# Nanobody variants against a Neisseria DNA-binding protein

The target is a DNA-binding protein from Neisseria.

Target sequence: MRRQAIDFKPLPYPQTPETAAAWFRKHGVCKAHWARYFGFERTVVEHLLRGKLKGNYGQSHEAAVKLGLKESV

Starting nanobody, numbered sequentially along the chain: QVQLQESGGGLVQAGGSLRLSCAVSGISVSIADTYWYRQAPGKQRELVAIIDDDGDPHYADSAKGRFTISRDNTKNTVYLQMDNLKPEDTAVYYCNANRGRASYWGQGTQVTVSS

All structures and changes in binding described here are computed predictions, not measurements.

## I31T+D33Y+Y35L

The starting nanobody is the first template. In its CDR1, Ile31 grazes target Tyr57, Asp33 rests against Tyr57 and hydrogen-bonds to target Ser60, and Tyr35 contacts target Val44. Is binding lost with I31T+D33Y+Y35L?

Prediction: Yes, binding declines, and no reliable pose emerges. Disturbing two contact residues together may be responsible, but the swaps cannot be judged separately.

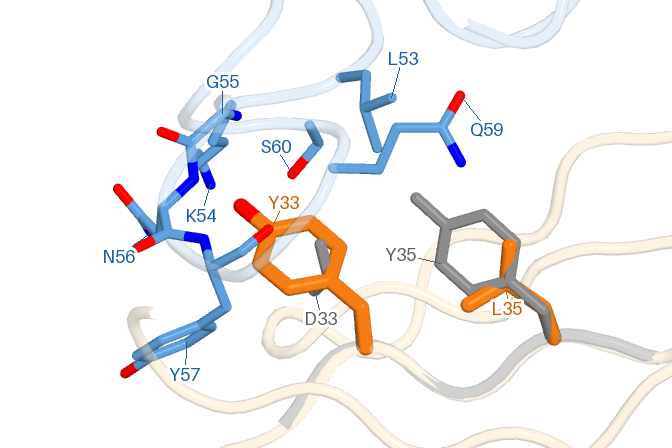
D33Y+Y35L overlaid on the template's pose near target Tyr57 and Ser60, with old side chains gray, new ones orange and target residues blue. Throughout, dashed lines are the polar contacts of just the one model drawn; a bond that most other predictions lack is treated as absent in the text.

## D33E

This swap lengthens binder Asp33, the partner of target Tyr57 and Ser60, while keeping its charge. If the budget covers only variants that improve binding, does D33E qualify?

Prediction: It qualifies; binding goes up. Glu33 keeps both contacts, and binder Asp61 gains a salt bridge with target Arg42. The extra reach may let the nanobody settle more favorably. This becomes the template.

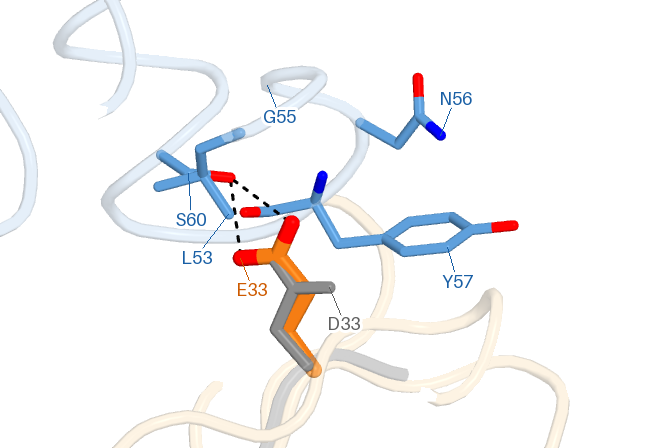
D33E beside target Tyr57 and Ser60.

## N98E

Asn98, in the binder's CDR3, lies against target Gly58. Would the N98E variant be a stronger or a weaker candidate?

Prediction: Weaker, it seems. Glu98 keeps that contact and hydrogen-bonds to the target's Gln59 backbone, while binder Arg99 settles against target Tyr57. However, binder Glu33 loses its packing on Tyr57 and the Asp61 salt bridge disappears, which may outweigh the gains.

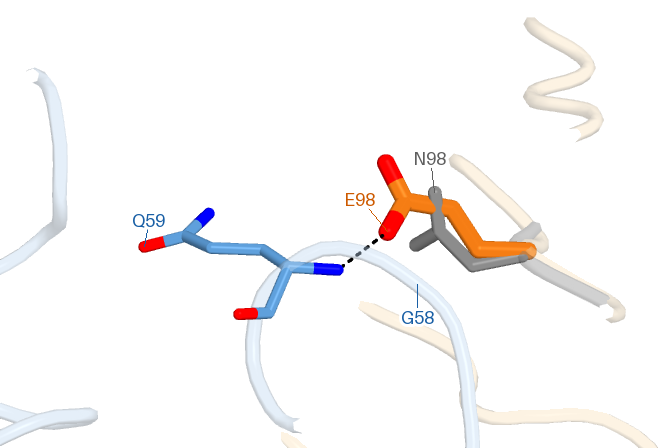
N98E with target Gly58 and Gln59.

## I31R+H58R

Binder Ile31 only brushes target Tyr57. His58, in CDR2, hydrogen-bonds to target His47 and nestles against His47, Lys52 and Leu53. Is I31R+H58R harmful or helpful?

Prediction: Very harmful, apparently, with no dependable pose. An arginine near target Lys52 could be repelled, though either swap might be the cause.

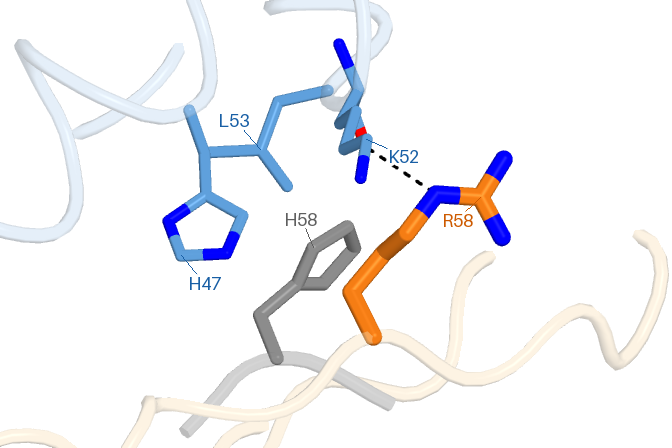
H58R with target His47, Lys52 and Leu53.

## H58F+N98E+G100K

Binder His58 sits against target His47, Lys52 and Leu53. In CDR3, Asn98 touches target Gly58, and Gly100 makes a backbone-to-backbone hydrogen bond with it. Does H58F+N98E+G100K make the binder stick better?

Prediction: No, binding stays roughly where it was. Phe58 keeps the packing without the hydrogen bond to His47, Glu98 bonds to the target's Gln59 backbone, and Lys100 only skims target Tyr57 and Gly58. Binder Glu33 slips off Tyr57. Gains and losses may cancel, and D33E remains the template.

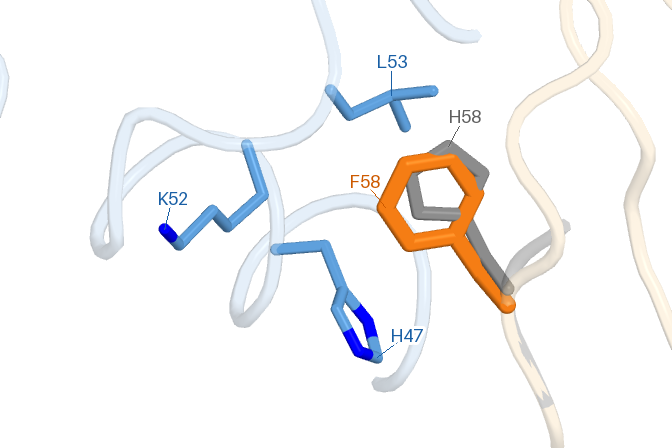
H58F with target His47, Lys52 and Leu53.

## R99S+G100K

In CDR3, Arg99 makes slight contact with target Tyr57, and Gly100 bonds to the target's Gly58 backbone. Is binding lost with R99S+G100K?

Prediction: No, it is gained. Ser99 lightly touches both target residues, while Lys100 trades the backbone bond for packing on Tyr57. Lysine's long hydrocarbon stem suits an aromatic ring, and the smaller neighbor may give it room. Both swaps join the template.

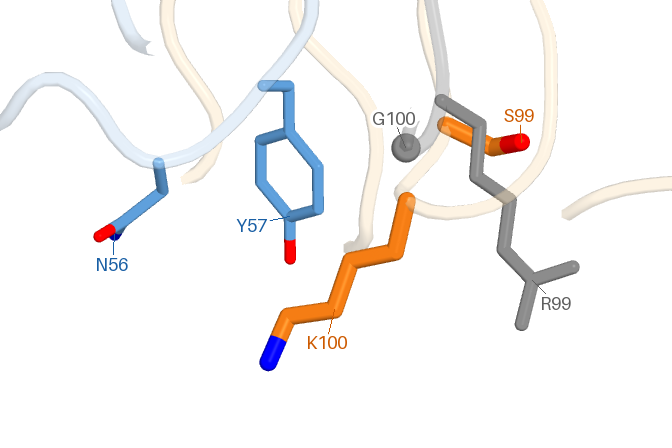
R99S+G100K near target Asn56 and Tyr57.

## E33Q

Binder Glu33 leans on target Tyr57 and hydrogen-bonds to Ser60; glutamine is similar in shape but uncharged. Does E33Q earn a place in a budget reserved for improvements?

Prediction: It doesn't; binding drops sharply. Gln33 keeps the Ser60 bond but loses the Tyr57 packing, while binder Asp53 gains a salt bridge with target Lys54. The lost packing may contribute, but the contacts do not explain so large a drop.

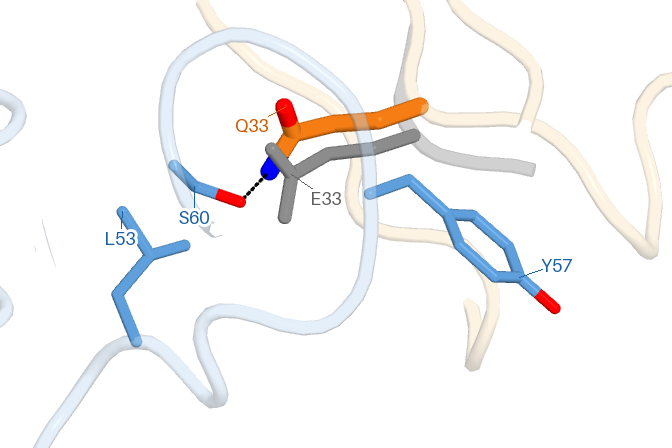
E33Q with target Leu53, Tyr57 and Ser60.

## E33K+D56S

This variant reverses the charge of binder Glu33, which contacts target Tyr57 and Ser60, and neutralizes CDR2's Asp56, which has no consistent partner. Would E33K+D56S be a stronger or a weaker candidate?

Prediction: Much weaker, it seems, and its pose is uncertain. Position 33 is the likelier cause, since it contacts the target directly.

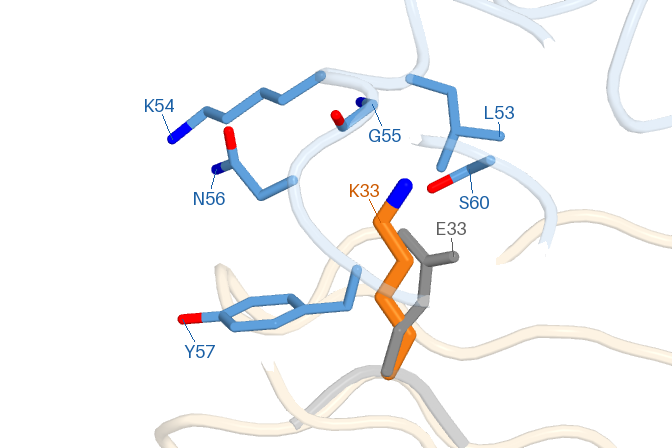
E33K overlaid on the template's pose near target Lys54, Tyr57 and Ser60.

## E33K

Here lysine replaces binder Glu33, beside target Tyr57 and Ser60, while binder Asp56 stays. Is E33K alone harmful or helpful?

Prediction: Very harmful, apparently, again without a trustworthy pose. The swap is enough to cause the loss on this template, perhaps because lysine cannot accept a hydrogen bond from Ser60 as glutamate can.

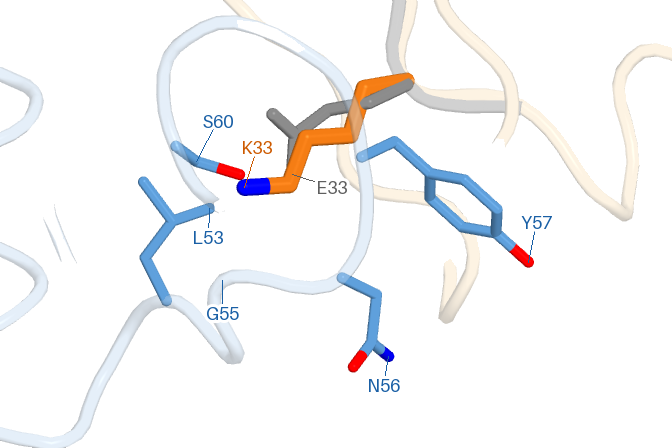
E33K overlaid on the template's pose near target Asn56, Tyr57 and Ser60.

## I31R+E33K+H58F

Binder Ile31 grazes target Tyr57, Glu33 engages Tyr57 and Ser60, and binder His58 meets target His47, Lys52 and Leu53. Does I31R+E33K+H58F improve the hold on the target?

Prediction: No, it makes binding far worse, and no clear pose emerges. E33K alone does the same on this template, so little can be inferred about its companions.

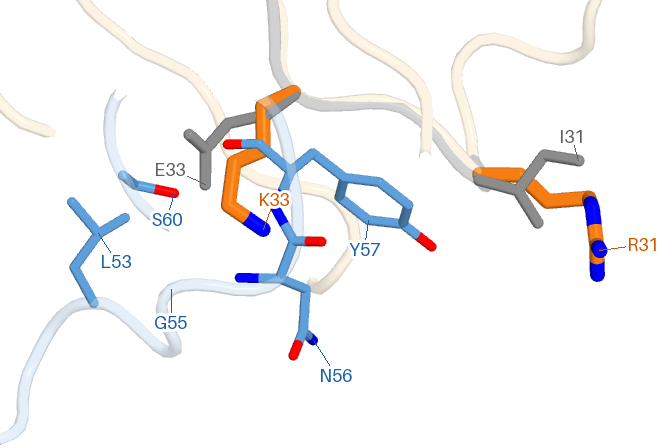
I31R+E33K overlaid on the template's pose near target Tyr57 and Ser60.

## D56S+H58F+N98E

Binder Asp56 has no steady partner, His58 bonds to target His47 and contacts Lys52 and Leu53, and binder Asn98 touches target Gly58. Is binding lost with D56S+H58F+N98E?

Prediction: No, it is gained. Ser56 remains free, Phe58 covers the same patch as histidine, and Glu98 lies against target Tyr57 and Gly58. Binder Glu33 adds hydrogen bonds to the target's Asn56 and Tyr57 backbone, and binder Asp52 meets target Leu53, although binder Tyr35 leaves target Val44.

A closer fit along this target loop probably helps, but no single swap can take the credit. All three enter the template, including N98E, which is unfavorable alone on an earlier one.

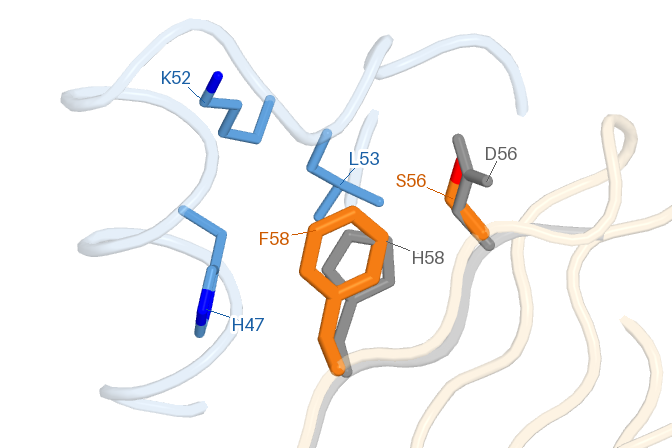
D56S+H58F near target His47, Lys52 and Leu53.

## A32S

Ala32, in CDR1, just reaches target Tyr57. With funds only for better binders, does A32S qualify?

Prediction: It doesn't; binding is flat. Ser32 touches just as lightly. The binder's Ile31 backbone gains a hydrogen bond to Tyr57 while Glu33 loses its bond to that residue's backbone, plausibly an even trade. The template keeps alanine.

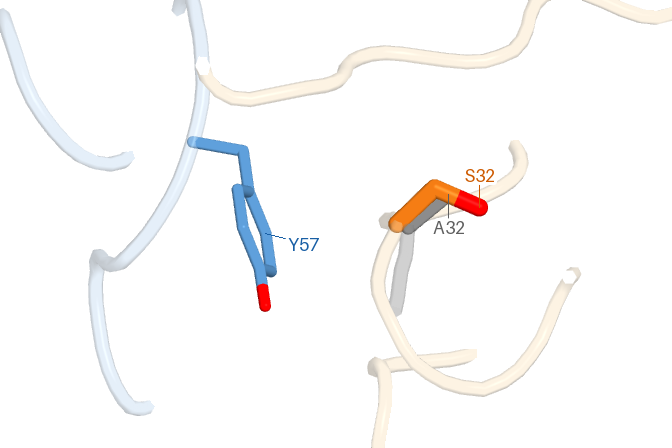
A32S beside target Tyr57.

## A32R

The same binder alanine, at the edge of target Tyr57, becomes a long, charged residue. Would A32R be a stronger or a weaker candidate?

Prediction: Much weaker, it seems. Arg32 packs against Tyr57, and binder Tyr35 bonds to the target's Ser60 backbone. But binder Glu33 loses both its bonds to the target backbone, and binder Asp53 loses its hydrogen bond to Tyr57. Since serine is tolerated, arginine's bulk or charge probably upsets this network.

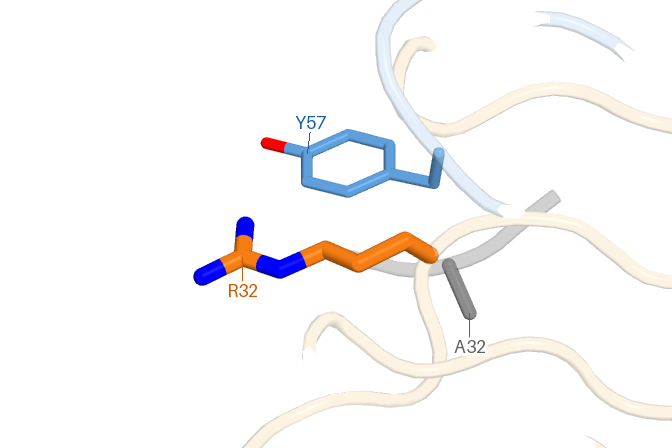
A32R beside target Tyr57.

## K100V

Lys100, in CDR3, rests on target Tyr57; valine is shorter and uncharged. Is K100V harmful or helpful?

Prediction: Neither, apparently. Val100 also rests on the ring, though binder Glu33 loses its bond to the Tyr57 backbone. Nonpolar contact seems to matter more here than charge. The template keeps lysine.

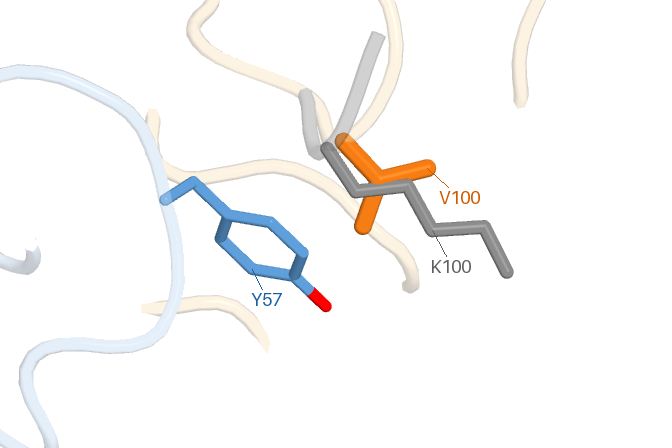
K100V beside target Tyr57.

## E33D+E98D

Binder Glu33 contacts target Tyr57 and bonds to Ser60 and the Asn56 and Tyr57 backbone. Binder Glu98 lies against target Tyr57 and Gly58. Does shortening both with E33D+E98D make the binder stick better?

Prediction: No, binding is about the same. Asp33 loses the backbone bonds but keeps the rest, and binder Asp52 lets go of target Leu53 and the Lys54 backbone. Asp98 keeps its packing and adds a bond to the target's Gln59 backbone, which may compensate. Neither swap is kept.

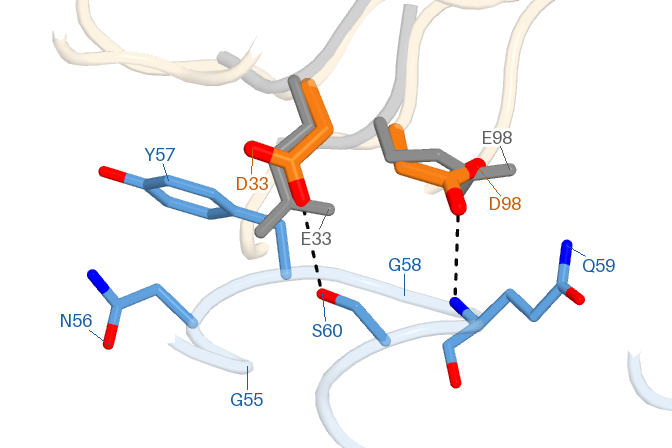
E33D+E98D along target Gly55 through Ser60.

## E33M+S99L

Binder Glu33 hydrogen-bonds to target Asn56, Tyr57 and Ser60, while Ser99 brushes target Tyr57 and Gly58. Both become hydrophobic. Is binding lost with E33M+S99L?

Prediction: Yes, binding falls steeply, with no reliable pose. Methionine is poorly suited to replacing those hydrogen bonds, and leucine may crowd the contact, but their effects cannot be separated.

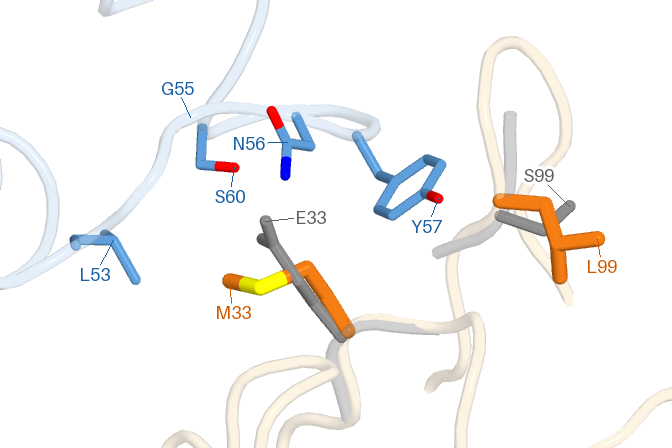
E33M+S99L near target Asn56, Tyr57 and Ser60.

## E33K

On the template carrying D56S+H58F+N98E, lysine replaces binder Glu33, which packs against target Tyr57 and bonds to Ser60 and the Asn56 and Tyr57 backbone. On a budget for improvements only, does E33K qualify?

Prediction: It qualifies; binding goes up. Lys33 keeps the Tyr57 packing and donates hydrogen bonds to target Asn56 and the Lys54 backbone. The binder's Ile31 backbone bonds to Tyr57, its Tyr35 meets target Gln59, and its Ile50 meets target Leu53.

The same swap is very damaging on the earlier template, even with D56S. The surrounding changes, perhaps including the acidic Glu98, seem to allow an arrangement that accommodates lysine. It is kept.

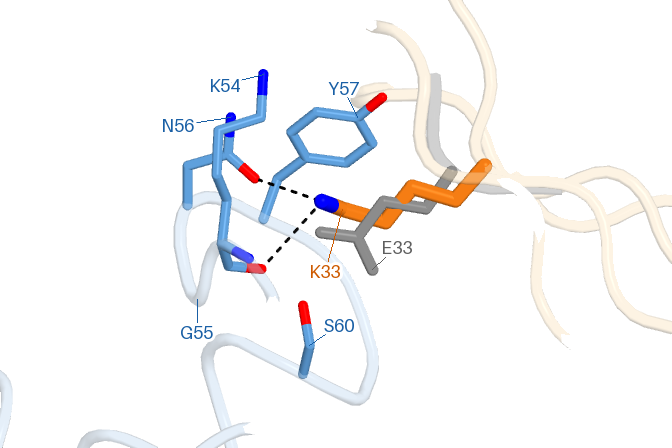
E33K with target Lys54, Asn56, Tyr57 and Ser60.

## What the target wants

The best design carries D33K+D56S+H58F+N98E+R99S+G100K. It is predicted to bind far better than the starting nanobody, with a confidently modelled interface.

Final sequence: QVQLQESGGGLVQAGGSLRLSCAVSGISVSIAKTYWYRQAPGKQRELVAIIDDDGSPFYADSAKGRFTISRDNTKNTVYLQMDNLKPEDTAVYYCNAESKRASYWGQGTQVTVSS

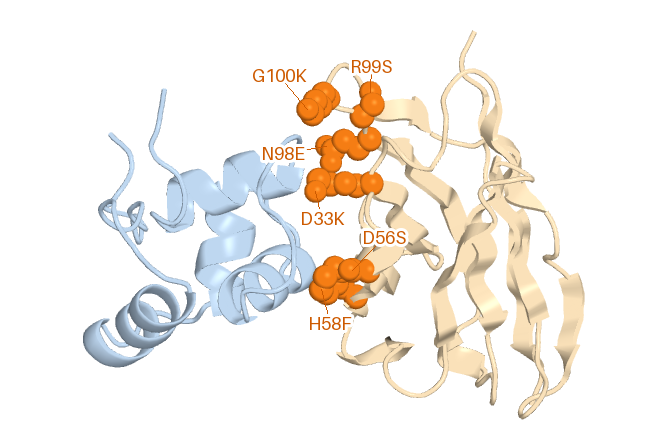
The final complex, with the target pale blue, the binder pale orange and side chains that differ from the start as orange spheres.

The predictions favor surrounding the target's loop residue Tyr57 with binder positions 31, 33, 53 and 100. Position 33 is especially sensitive and does best with a long, charged side chain that both packs and hydrogen-bonds: glutamate on the earlier templates, lysine once D56S+H58F+N98E is present. Position 100 takes lysine or valine, and 98 takes an acid beside target Gly58 and Gln59, given suitable neighbors.

In CDR2, an aromatic ring at 58 suits the target's His47, Lys52 and Leu53 patch, while binder Asp53 and Asp54 pair with target Lys54. Framework residues Tyr37 and Leu47 contact target Glu41. Binder Lys64 remains near the like-charged target Arg50, a possible weakness that is untested.

The predictions argue against arginine at 32 and glutamine at 33 and, less certainly because they appear only in combinations, against arginine at 31 or 58 and hydrophobic residues at 33. They also caution against assuming that a swap behaves the same way on every template.